Student: What is the target?

Tutor: Heavy metal-associated isoprenylated plant protein 16-like, from Lamiales, possibly just one domain. The site spans a helix and a neighbouring strand.

Student: The target sequence is MKQKIVIKVSMNDEKSRSKALKISVCVSGVESAALTGGGKNQVEVVGEGIDAVELTRRLRKNVAYAELVSVGEGKKEAP

The starting 66-residue minibinder is MDLEKVLKAFVTTAENMTNKELAEAIADLADELLEQAKKDGKDVEEFRKKMDKAFSAVIKAKEEQS

The two are predicted to dock like this:
Amino acid sequence: MKQKIVIKVSMNDEKSRSKALKISVCVSGVESAALTGGGKNQVEVVGEGIDAVELTRRLRKNVAYAELVSVGEGKKEAP
Amino acid sequence: MDLEKVLKAFVTTAENMTNKELAEAIADLADELLEQAKKDGKDVEEFRKKMDKAFSAVIKAKEEQS
């Protein structure tokens, strides 16, 4: 089952955003990550078997405040 | 950690990154993956070659997009 996970992260510089993407690709099951949102303050990951809680926890610990926004099947959020 | 899987995920992710984000991530990820390969007892030089090839391809692709 392909998952799409969106996490809001309080990233304010290129270094934080780069670190968030690096952490995301290192999480088991992640196949890709992208920065989304108007201020590029959301990380969107796609993959299978992703532990969304663990991903959020790693971002919160290593980058900045992070909040899990959504978890869904490999489509954009919402109907 | 499955080093080749992480490298593949990064290559895919790089399509969504700015050039500056990519440069920062490459430097940081390279150090981490090589250290992990060393800890795993893998052939570090062989993995470095795979990694350099993948990073070079990504950088070249981004230059052609800009």
């Amino acid at each position: 089952m392909k998952q799409k996970i969106v996490i809001k992260v309080s990233m304010n510089d290129e270094k934080s955003r780069s670190k968030a993407l690096k952490i995301s690709v290192c999480v088991s099951g992640v196949e890709s990550a992208a920065l989304t949102g108007g201020g590029k303050n959301q990380v969107e990951v796609v993959g299978e078997g992703i532990d969304a809680v663990e991903l959020t926890r790693r971002l919160r610990k290593n980058v900045a405040y992070a909040e899990l926004v959504s978890v869904g099947e490999g489509k954009k959020e919402a109907p | 950690m499955d080093l080749e899987k992480v490298l593949k995920a990064f290559v895919t992710t790089a399509e969504n990154m700015t050039n500056k984000e990519l440069a920062e991530a490459i430097a940081d990820l390279a150090d981490e993956l090589l250290e992990q390969a060393k800890k795993d007892g893998k052939d570090v030089e062989e993995f470095r070659k795979k990694m350099d090839k993948a990073f070079s391809a990504v950088i070249k692709a981004k230059e052609e997009q800009s």

How do they meet?

Tutor: Binder helix 1 lies against target V25, C26 and the strand, while helix 2 faces target E14, R17, S18 and K22. All structures and outcomes here are computed predictions about the interface, not measurements.

Student: Each round alters the binder and compares it with the reference, the best design so far. How does K20→L, in helix 2, affect the bound state?

Tutor: It is predicted to be greatly destabilised. Lysine rests against target E14, whereas leucine yields no reliable pose to explain the loss.

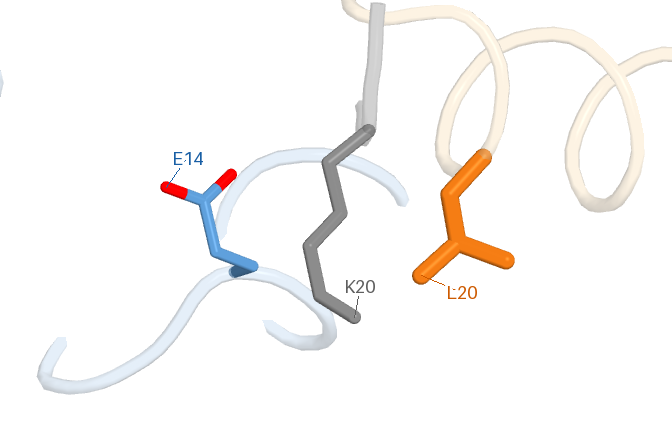
K20→L near target E14, with the old side chain gray, the new one orange and target residues blue. Only one of the repeated predictions is pictured each time, with dashes for its possible hydrogen bonds; some don't hold up in repeat predictions, and the text doesn't count them.

Student: Which binds more tightly, the E21→Q variant or the reference?

Tutor: The variant, by prediction, so it becomes the reference. Glutamine trades a salt bridge with target R17 for a hydrogen bond to target E14, keeping the backbone bond to S18. A neutral amide may suit this spot between opposite charges.

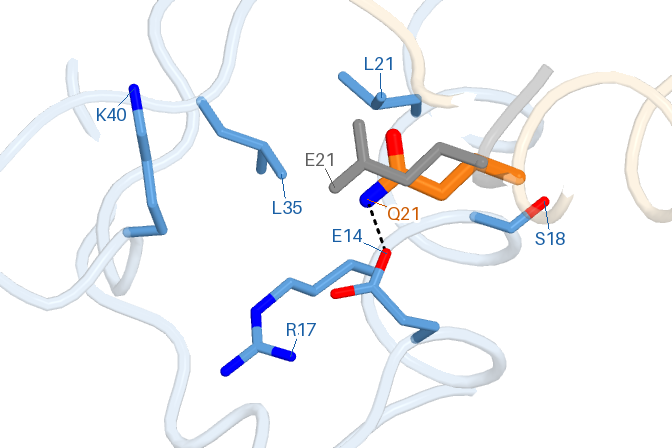
E21→Q with target E14, R17 and S18.

Student: Does E24→Y tend to improve or spoil binding?

Tutor: It tends to improve predicted binding and is kept. Glutamate touches only target K15, while the ring covers E14, K15 and S18, probably burying more surface.

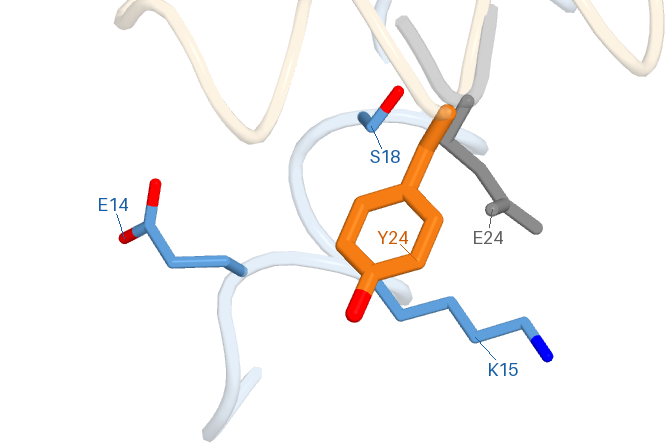
E24→Y with target E14, K15 and S18.

Student: Is E32→R neutral for binding?

Tutor: No, it is predicted to be detrimental. The salt bridge with target K22 disappears and the arginine sits near target R58, suggesting that repulsion replaces attraction.

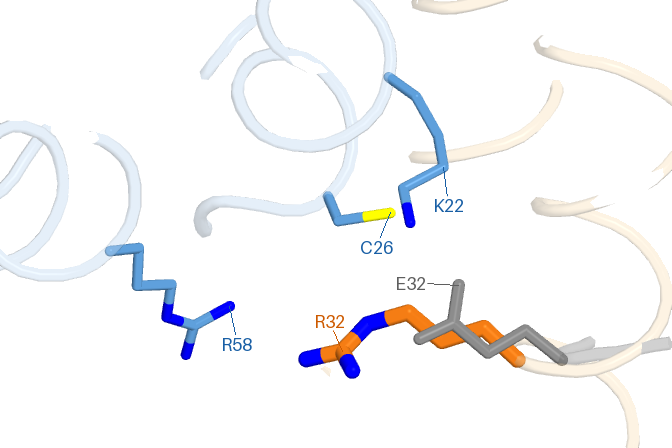
E32→R with target K22, C26 and R58.

Student: What does Y24→F do to the bound state?

Tutor: The modelled state is essentially unaltered, so tyrosine stays. Both rings meet target E14, K15 and S18, and the hydroxyl seems dispensable.

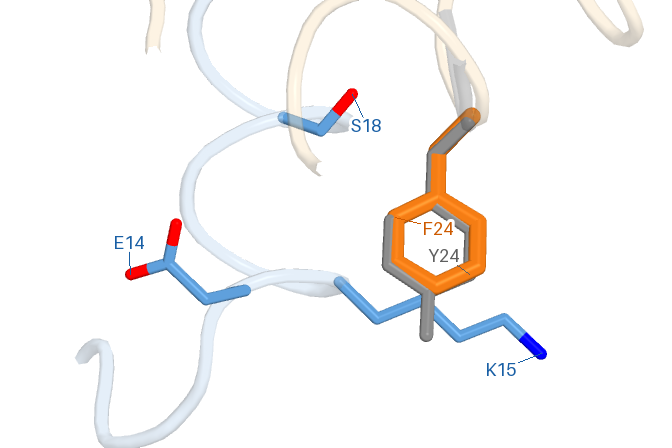
Y24→F with target E14, K15 and S18.

Student: Compare the reference with a variant carrying N16→Y, A25→W, D28→Y and L29→W. Which binds more tightly?

Tutor: The reference, by a wide predicted margin. In it, binder N16 hydrogen-bonds to the target's A33 backbone, A25 bonds through its backbone to S18, and D28 and L29 engage K22. The variant finds no dependable placement. Four large aromatics may crowd the interface, but none can be blamed individually.

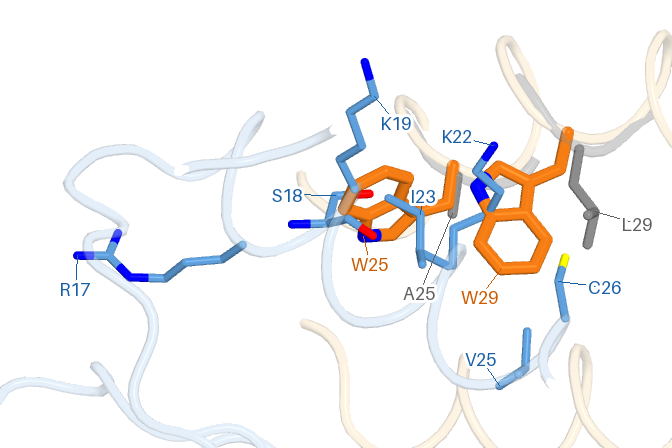
L29→W and A25→W overlaid on the reference pose, near target S18, K22 and V25.

Student: Does K20→M help or harm binding?

Tutor: It is predicted to do neither, and lysine stays. Methionine also leans on target E14, so the positive charge appears unnecessary.

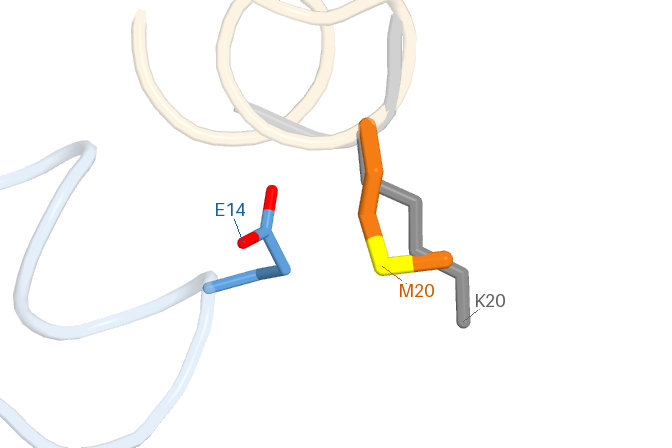
K20→M beside target E14.

Student: Is Q21→K a neutral change?

Tutor: No, it is predicted to be severely detrimental. Glutamine's hydrogen bond to target E14 gives way to an uncertain pose. Lysine might seem a natural partner for E14, but nearby target R17 could repel it.

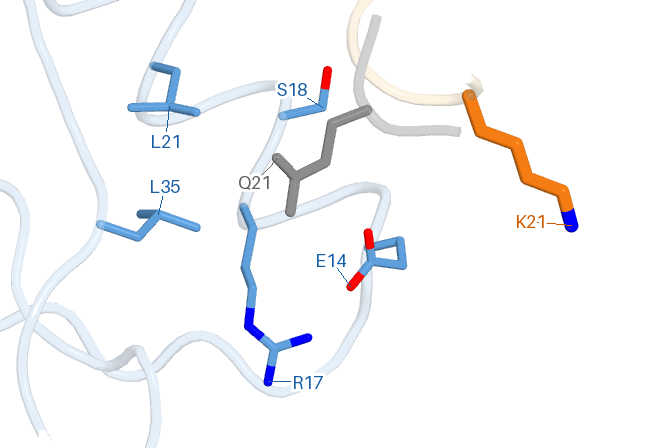
Q21→K overlaid on the reference pose, with target E14, R17 and S18.

Student: How would you characterise the impact of F10→A, in helix 1?

Tutor: The computed complex is strongly destabilised. Phenylalanine presses on target V25, which alanine hardly reaches. Binder N16 also loses target A33 and A34, and binder T18 its hydrogen bond to E14, so the ring may help position the wider binding face.

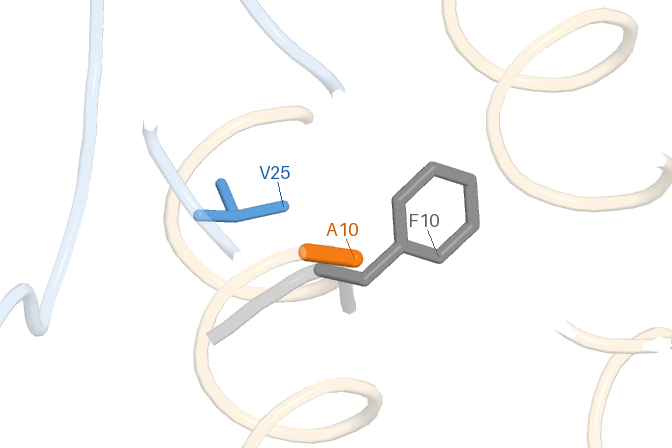
F10→A beside target V25.

Student: Which holds the target more tightly, K20→S or the reference?

Tutor: They look equivalent in the predictions, so the reference stands. Even small serine touches target E14. Length and charge both seem optional, leaving leucine's result unexplained.

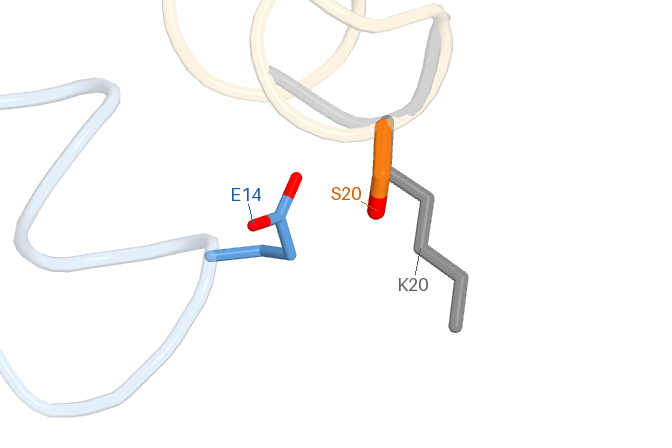
K20→S beside target E14.

Student: Does Q21→F improve or spoil binding?

Tutor: It spoils predicted binding badly. Glutamine engages target E14 and S18, but with phenylalanine no trustworthy pose emerges. The ring cannot supply the amide's hydrogen bond, which may matter.

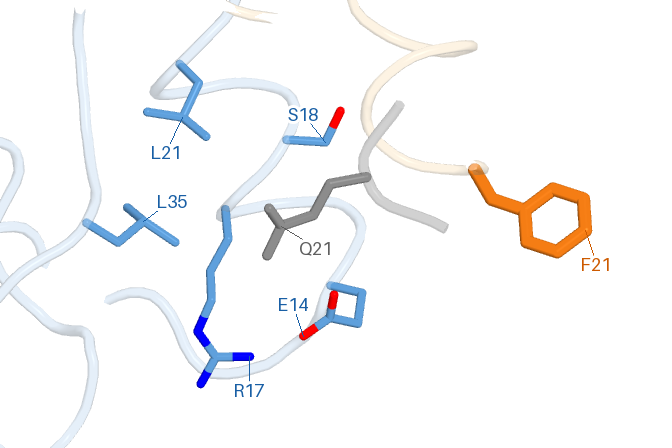
Q21→F overlaid on the reference pose, with target E14, R17 and S18.

Student: Are T12→N, K20→M, A25→V and E35→A neutral together?

Tutor: No, they are predicted to be beneficial, and all carry forward. Binder N12 still touches target S32 and adds a hydrogen bond to the E31 backbone. Binder V25 nestles against target S18 and K22, where alanine made a backbone bond to S18. Position 20 stays on target E14, and 35 has no lasting contact either way. Some contacts lapse, including binder F10 with target V25. The new bond and packing plausibly help, but neither is isolated.

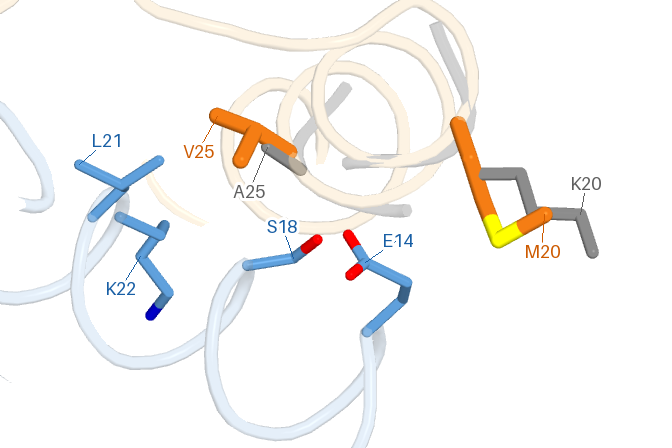
A25→V and K20→M with target E14, S18, L21 and K22.

Student: What do V6→A, A27→D and K42→M do to the bound state?

Tutor: They destabilise it in the model. Valine contacts target C26, whereas alanine only grazes V25 and C26. Binder positions 27, in helix 2, and 42, in a loop, make no persistent target contact. Lost hydrophobic packing is a plausible cause, despite binder M1 reaching C26, though the substitutions are not separated.

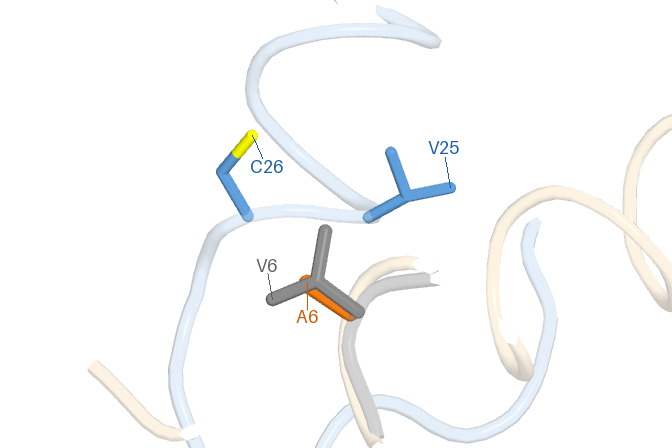
V6→A with target V25 and C26.

Student: Which binds more tightly, the reference or a variant with D28→L, L29→V and E32→D?

Tutor: The reference is expected to. All three positions still touch target K22, and D32 preserves a salt bridge, but L28 cannot form one. Losing that charge pair may hurt, as may shortening the other two side chains.

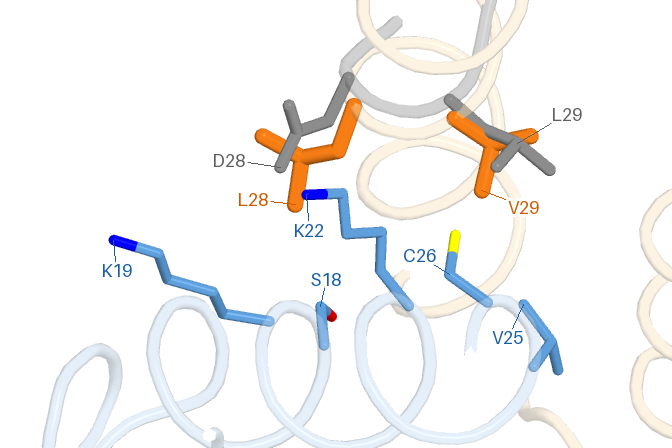
D28→L and L29→V near target K19, K22 and V25.

Student: Do A27→D, A54→T and A61→R tend to improve or spoil binding?

Tutor: They tend to improve predicted binding, giving a new reference. Neither position 27 nor the two in helix 3 touch the target consistently, before or after. Binder M1 gains contact with target C26, but that also happens in the round with V6→A, so the contacts do not really explain this gain.

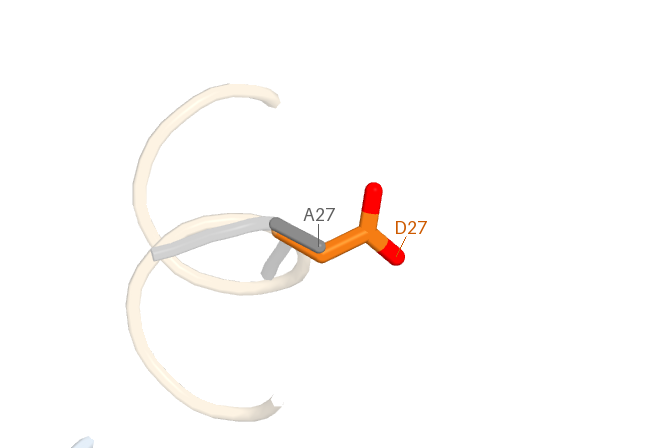
A27→D, with no target residue close enough to draw.

Student: Is M20→R neutral?

Tutor: Yes, as predicted binding goes, and methionine remains. Arginine lies against target E14 just as methionine does, without forming a salt bridge.

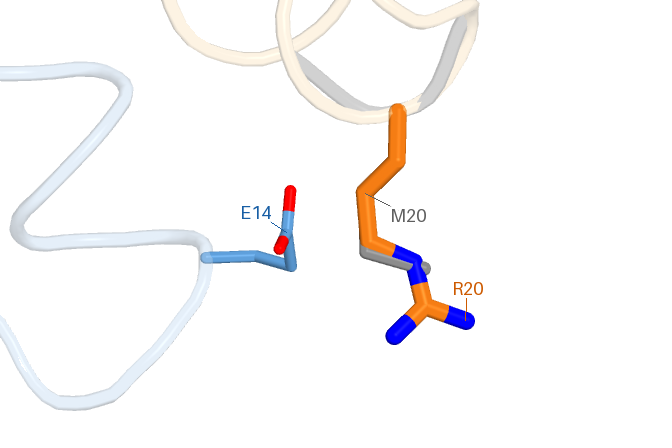
M20→R beside target E14.

Student: How does Q21→F affect the bound state on this reference?

Tutor: The prediction is a large destabilisation. Here the ring settles against target R17, S18 and L21, but the hydrogen bond to E14 is gone. Binder N16 also loses its bond to target A33, and M20 its contact with E14. Extra packing apparently cannot replace those interactions.

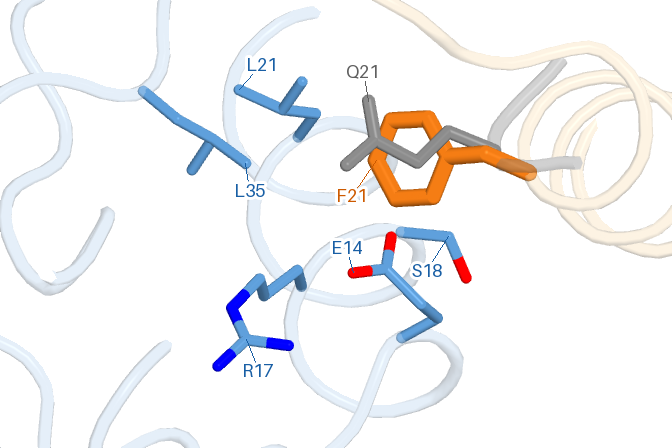
Q21→F with target E14, R17, S18 and L21.

Student: Which design is best overall?

Tutor: The one carrying T12→N, K20→M, E21→Q, E24→Y, A25→V, A27→D, E35→A, A54→T and A61→R. It is predicted to bind far better than the start, with a confidently modelled interface.

Its sequence is MDLEKVLKAFVNTAENMTNMQLAYVIDDLADELLAQAKKDGKDVEEFRKKMDKTFSAVIKRKEEQS

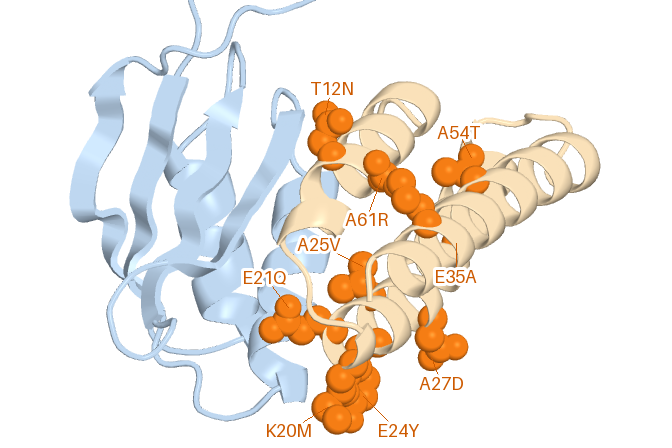
The whole final complex, with the target pale blue, the binder pale orange and side chains differing from the start as orange spheres.

Student: What does this target want from a binder?

Tutor: On binder helix 2, the predictions favor glutamine at 21, hydrogen-bonding to target E14, and an aromatic ring at 24, over target K15 and S18. Around target K22 they favor acids at 28 and 32, with valine at 25 and leucine at 29, though only 32 is tested alone. Position 20 accepts lysine, methionine, serine or arginine.

On helix 1, they favor hydrophobic bulk at 10 and probably 6, near target V25 and C26, although F10's direct contact does not persist. Polar N12, T13 and N16 hydrogen-bond to the target backbone at E31 and A33.

The predictions argue against leucine at 20, lysine or phenylalanine at 21, arginine at 32, alanine at 10, and loading 16, 25, 28 and 29 with large aromatics all at once.